# Mutating a minibinder against a Streptomyces I36 protein

The target belongs to peptidase inhibitor family I36: MRFRRTVGAAGAALAVAATTLTLAPSASAAKADCPRGYVCVWDTPSFEGEPTRMSQGDIETNLTSNTGIRIYNNGVHHQNADHIWYRVTKGDGEVVEGCPHYPPDTPNYRTVSGPVTFEWARWGGEC

The starting binder is a helical design of 65 residues: QFFQVFDRKPSRSERERILRDFEANWRDLRQRIKRKGGKLSPAFRAALRDFLKNYREFQERYLAQ

Modelled complex:
């Protein structure tokens, strides 16, 4: 049973443990919006809100952000198609690449801060 | 993810494993839709549409064997 991420929805008269109480800015809350078997990309340098891109396959559409991006591999084991290979170009032209692992191994997400353009993410094998 | 590993002639056991993964993902997606009360972001709707298309295509190929 998944705990409701936020009770910011109104109707606050809940007898529920509205443990709504404290901020729950946890990375796992935002990560939960990435479905099983997917790669997800946020246009922020953190797990905030819903992913801006989600795909069961590759992501070949660019995504520009002034603050950064985060790429999360929520895949499962499939030889030669369970790591996310990605490319991001920073505002100064520097290219950042990597290949986060599927969970529960780490790292299974990567963050690039600052003005960036996410270029692609593709399922591949081990790096 | 799943179609990248689906080669031209996957074994019966590989097809069964992939089918189980599709079924598990579909169950997860249905629960997410229920939790959101039908308030689906554009990105989620596009991803869902692609998932269902891929799932249907896989079933058609699997049954055609």
């Amino acid at each position: 049973m998944r705990f409701r991420r936020t009770v910011g929805a109104a109707g606050a008269a809940l007898a529920v443990a509205a443990t709504t109480l404290t901020l729950a800015p946890s990375a796992s809350a935002a990560k939960a919006d990435c479905p099983r078997g997917y790669v997800c990309v946020w246009d922020t340098p953190s797990f905030e809100g819903e992913p801006t891109r989600m795909s069961q396959g590759d992501i070949e559409t660019n995504l520009t952000s002034n603050t950064g991006i985060r790429i999360y591999n929520n895949g499962v084991h499939h030889q030669n198609a369970d790591h996310i290979w990605y490319r991001v170009t920073k505002g100064d032209g520097e290219v950042v690449e990597g290949c986060p692992h599927y969970p529960p191994d780490t790292p299974n997400y990567r963050t690039v801060s600052g003005p960036v353009t996410f270029e692609w993410a593709r399922w591949g094998g081990e790096c | 993810q799943f179609f990248q590993v689906f080669d031209r002639k996957p074994s019966r056991s590989e097809r069964e494993r992939i089918l189980r993964d599709f079924e598990a993902n579909w169950r997860d997606l249905r629960q997410r839709i229920k939790r959101k009360g039908g308030k689906l972001s554009p990105a989620f709707r596009a991803a869902l549409r692609d998932f269902l298309k891929n799932y249907r295509e896989f079933q058609e190929r699997y049954l055609a064997q």

The site on the target spans a helix and loop around D33–Y38, a stretch from E50 to D58 that includes a strand, and a patch formed by G75–H78, A81, D82 and W123. Every structure and outcome here is a computational prediction, with no experimental measurement behind it.

The starting design, which the model cannot place reliably on the target, serves as the current lead.

## 1. N25H and D28Y

Both mutations put rings on binder helix 2, where neither old residue has dependable contacts. The candidate is less likely to bind, by the model. Its placement is also uncertain, so contacts offer no explanation. Both mutations are dropped.

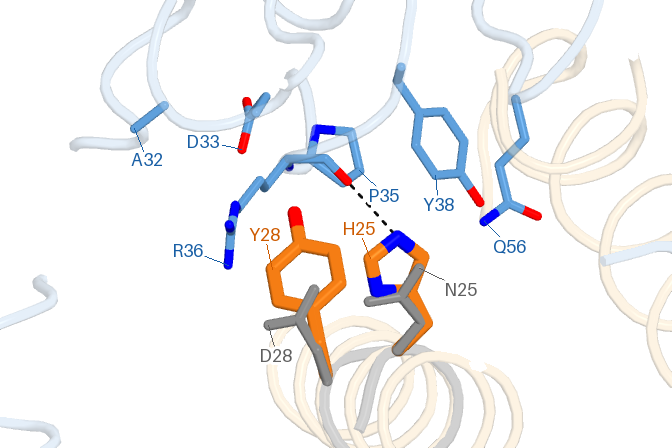
N25H and D28Y near target D33, P35, R36 and Y38, with the old binder laid onto the new pose (old side chains gray, new ones orange, target residues blue). The close-ups each come from a single predicted structure, whose polar contacts are dashed; the discussion ignores those that don't recur across predictions.

## 2. R32I

This mutation replaces a long, charged side chain on helix 2 that has no established partner. The modelled interface improves. Binder I32 packs against target D33 and P35, and a compact hydrophobic group probably suits the proline ring better than flexible arginine does. The candidate becomes the current lead.

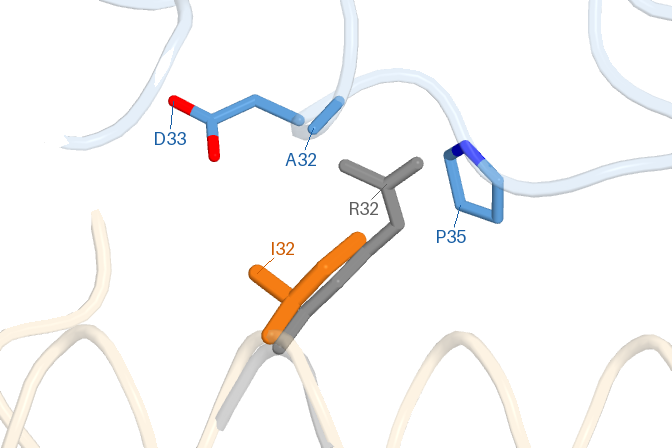
R32I beside target A32, D33 and P35, with the old binder superposed on the new pose.

## 3. R8M, K9R and D50E

Binder R8 and K9 lie in a loop and D50 on helix 3, all without lasting target contacts. The modelled interaction gets much stronger, and the pose shifts.

Binder E50 packs against target S55 and hydrogen-bonds to it and to the backbone of target Q56. Binder R17 and D21 gain hydrogen bonds to the target's H77 backbone and H78, respectively, while binder F2 leaves target G37. Glutamate's extra reach is a plausible cause, since the new loop residues make no steady contact, but it is not tested alone. All three mutations carry forward.

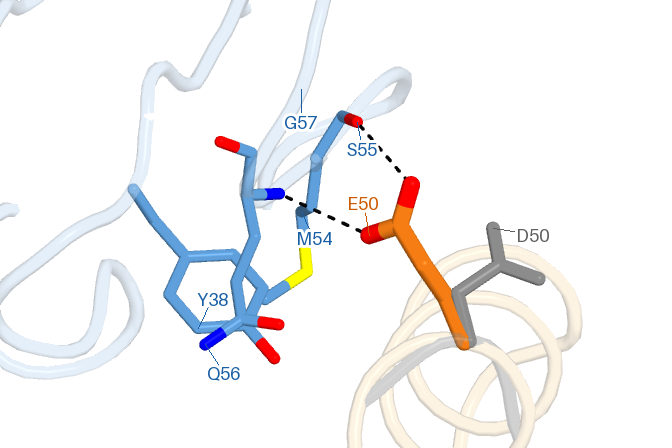
D50E near target S55, Q56 and G57, with the old binder superposed on the new pose.

## 4. F3K, D21S and F44I

Binder F3 rests on target G57, binder D21 hydrogen-bonds to target H78, and binder F44 packs against target M54. By the model, this candidate is far less likely to bind. Binder K3 finds no stable partner, S21 only grazes target V76, and I44 hardly reaches target E50 and M54. Any of these losses could matter, and the mutations are discarded.

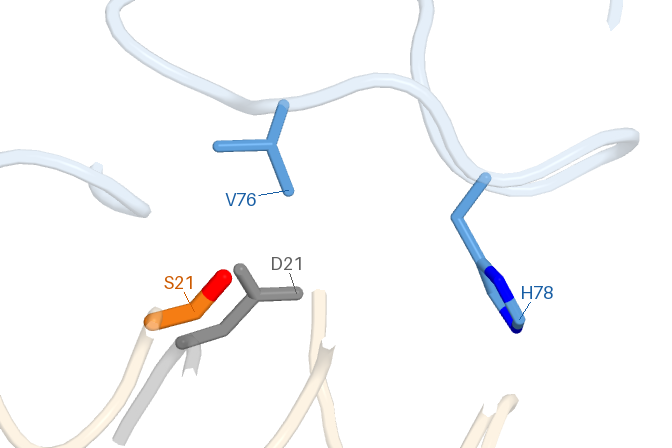
D21S beside target V76 and H78.

## 5. N25Y, I32Y and E50L

In the current lead, binder N25 hydrogen-bonds to the target's R36 backbone, I32 packs on target D33 and P35, and binder E50 bonds to target S55 and Q56. The modelled interface deteriorates sharply, leaving no reliable pose. Leucine cannot make glutamate's side-chain hydrogen bonds, and the tyrosines may crowd the site, but these effects cannot be separated. None is kept.

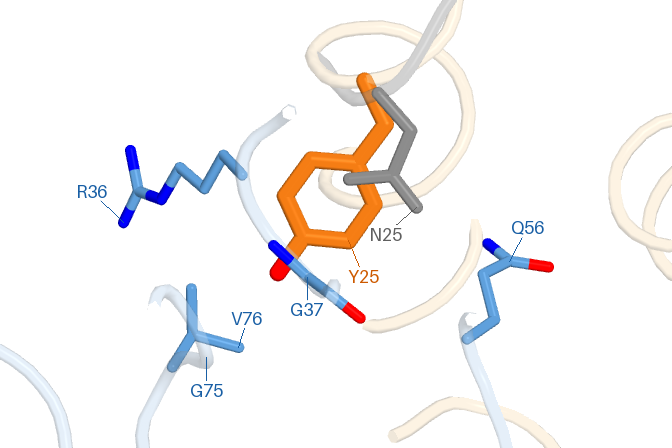
N25Y near target R36, G37 and Q56, with the variant laid onto the earlier pose.

## 6. A43V

Binder A43, on helix 3, touches target T52. With valine there, the modelled interaction is essentially unchanged. The larger side chain also reaches target R53 and M54, so the strand seems to accommodate extra bulk without rewarding it. Alanine stays.

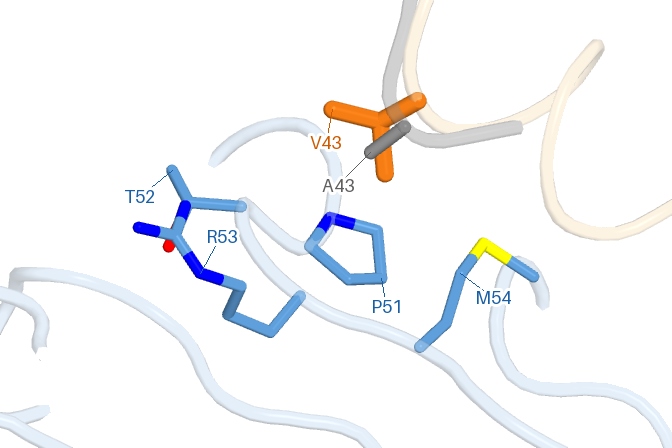
A43V against target T52, R53 and M54.

## 7. F51L

Binder F51, on helix 3, only brushes target Y38 and Q56. The modelled interaction gets much weaker. Leucine brushes the same residues, yet binder R17 and D21, on helix 2, lose their hydrogen bonds to target H77 and H78. The phenyl ring may help hold the binder's helices in position, which would explain an effect at a distance. F51 is retained.

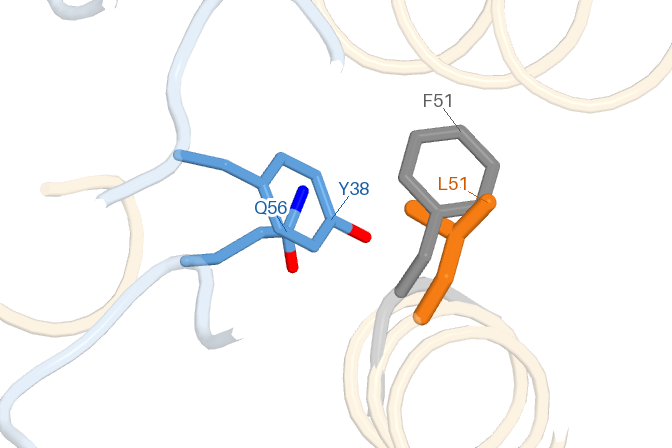
F51L near target Y38 and Q56.

## 8. D28V and A47I

Binder D28 packs on target P35 and hydrogen-bonds to the target's R36 backbone. Binder A47 lies against target Y38 and M54, its backbone hydrogen-bonding to Y38. The candidate is about as likely to bind as the current lead, by the model.

The pose shifts, leaving binder V28 on target D33 and binder I47 on target M54. The hydrogen bonds to target H77 and H78 disappear, but binder D21 forms a salt bridge with target R36, which may compensate. Neither mutation is adopted.

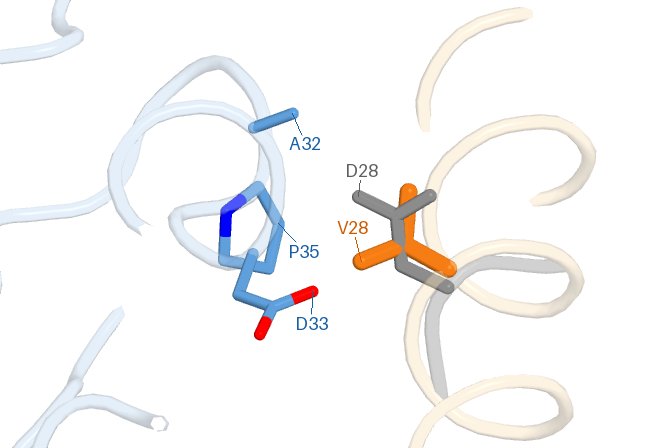
D28V near target A32, D33 and P35, with the old binder superposed on the new pose.

## 9. V5T, K36I and E50D

Binder V5 skims target H78, binder K36 forms salt bridges with target D33 and E50, and binder E50 bonds to target S55 and Q56. The model finds this candidate much less likely to bind and cannot settle on a pose. Isoleucine removes a charge facing an acidic patch, and aspartate shortens the reach at position 50. Both are plausible costs, though neither is isolated. The current lead stands.

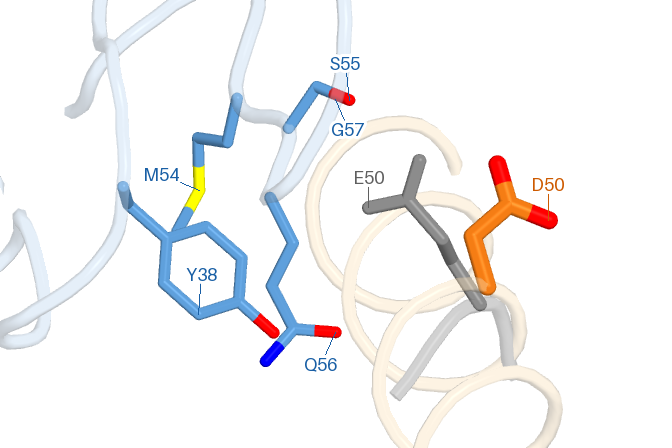
E50D near target S55, Q56 and G57, with the variant laid onto the earlier pose.

## 10. A43G and F51H

Binder A43 contacts target T52, while binder F51 sits at the fringe of target Y38 and Q56. A large deterioration of the modelled interface follows. Binder G43 scarcely touches target M54, although binder H51 gains a hydrogen bond to target Q56. Losing the phenyl ring may hurt, as with F51L, and glycine may loosen the helix. Both mutations are rejected.

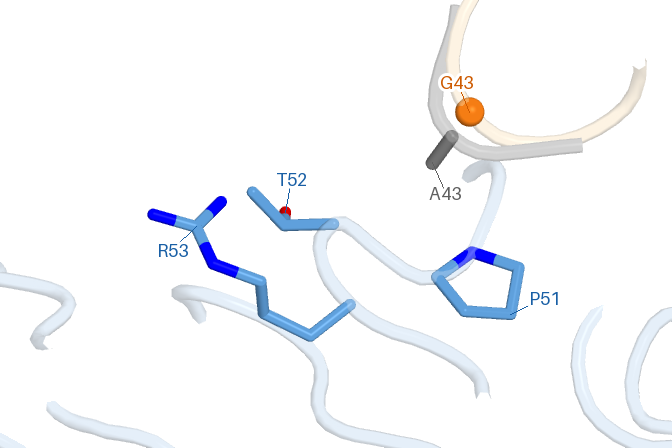
A43G near target P51, T52 and R53.

## 11. Q4R, R17Q and A43T

Binder Q4 packs on target A81, binder R17 hydrogen-bonds to the target's H77 backbone and H78, and binder A43 touches target T52. The modelled interaction holds roughly level. Binder R4 and Q17 make no lasting contact, while T43 packs on target R53 and M54. The lost contacts may be dispensable, or threonine may offset them. Nothing carries forward.

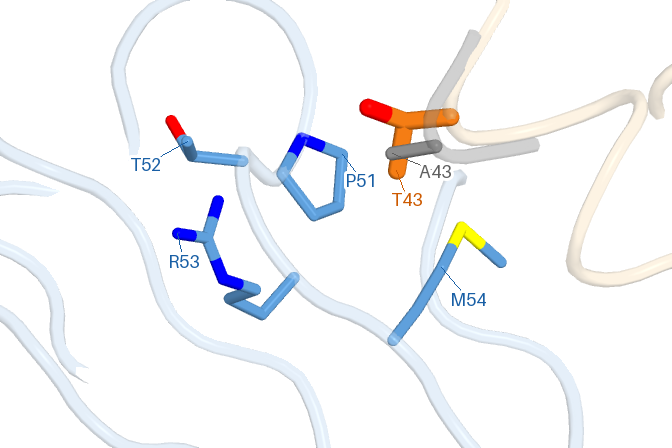
A43T against target T52, R53 and M54.

## 12. R17N and N54W

Binder R17 bonds to target H77 and H78, and binder N54, on helix 3, hydrogen-bonds to target Q56. The modelled interaction gets weaker. Neither replacement keeps a steady contact, and binder A47 loses its backbone bond to target Y38. Since R17's contacts were lost without a net penalty in candidate 11, suspicion leans toward the bulky tryptophan, though it is untested alone. The pair is dropped.

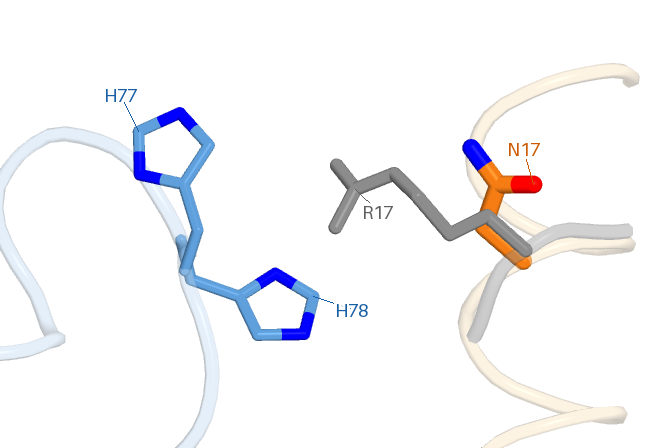
R17N near target H77 and H78.

## 13. Q1N and L29M

Binder Q1 hydrogen-bonds to the backbones of target Q56, V76 and A81, and packs on target V76, H78 and W123. Binder L29, on helix 2, rests on target P35. This candidate is more likely to bind, by the model.

Binder N1 keeps those hydrogen bonds, adds a backbone bond with target G37, and packs on target G75 and W123. Binder M29 stays on target P35. Elsewhere, binder F2 moves from target Q56 to G37, binder N25 meets target Y38, and binder A43 reaches target M54. The shorter amide may seat the terminus more snugly, but methionine could also contribute. Both mutations join the current lead.

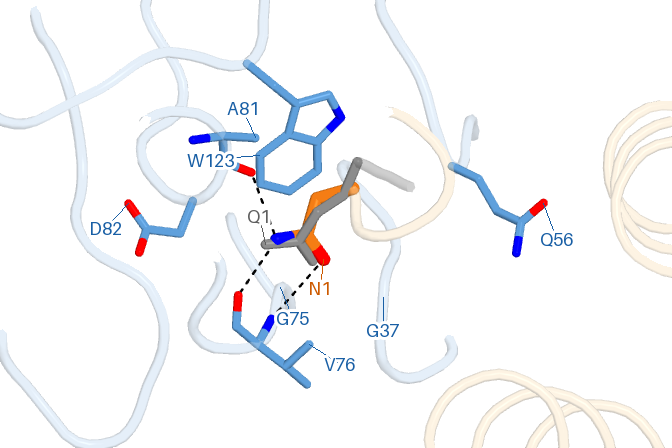
Q1N among target G37, Q56, G75, V76, A81 and W123.

## 14. R35M

Binder R35, on helix 2, forms a salt bridge with target D33. The modelled interface deteriorates. Methionine is long but uncharged and finds no steady partner, so the lost charge pairing is the likely cause. Arginine stays.

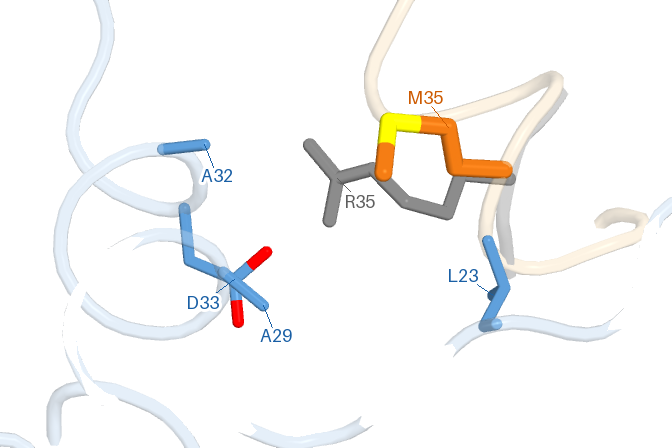
R35M near target A29, A32 and D33.

## 15. Q4K, A24E and R45Q

Binder Q4 packs on target A81 and W123, binder A24 grazes target R36, and binder R45 has no consistent contact. The likelihood of binding changes little, by the model. Binder K4 keeps the packing and adds a salt bridge with target D58, while E24 still only grazes target R36 and Q45 remains free. The new charge pair may barely repay the cost of shedding water, or the other mutations may cancel it. None is adopted.

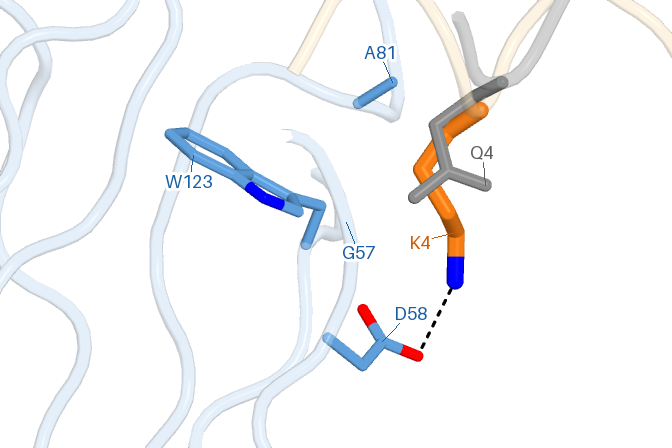
Q4K near target D58, A81 and W123.

## 16. N25I

Binder N25 packs against target Y38. With isoleucine, the modelled interaction weakens. Binder I25 lies on target R36 instead, and binder N1, F2 and D21 lose contacts with target G75, G37 and H78, respectively. A branched hydrophobic side chain may disturb the seating of helix 2. Asparagine is retained.

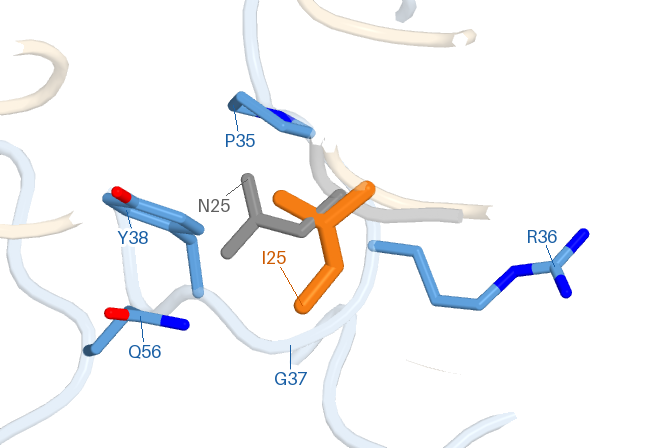
N25I near target R36, G37 and Y38.

## The final design

Candidate 13 is the best overall, carrying Q1N, R8M, K9R, L29M, R32I and D50E. By the model, it is far more likely to bind than the start, and its interface is confidently predicted.

Final sequence: NFFQVFDMRPSRSERERILRDFEANWRDMRQIIKRKGGKLSPAFRAALREFLKNYREFQERYLAQ

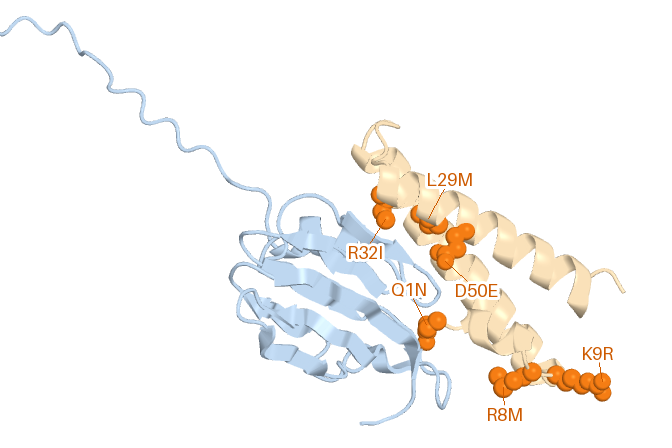
The final complex, with the target pale blue, the binder pale orange, and side chains that differ from the start shown as orange spheres.

## What the predictions favor

Around target P35, the predictions favor nonpolar packing from binder I32 and M29, with positive R35 and K36 facing target D33 and E50. Single mutations support I32 and R35 directly.

Along the target strand and the loop after it, they favor binder F44 on target M54, a glutamate at binder position 50 reaching target S55 and Q56, and binder N54 bonding to target Q56. Binder position 43 accepts alanine or valine. At target G75–A81, they favor a small amide at binder position 1 and D21 paired with target H78. Most of these preferences rest on combined mutations and are less certain.

The predictions argue against replacing binder F51, despite its slight target contact, against removing the charge at binder position 35, and against rings or isoleucine in place of binder N25. Added contacts, as with A43V, do not by themselves make the modelled interaction stronger.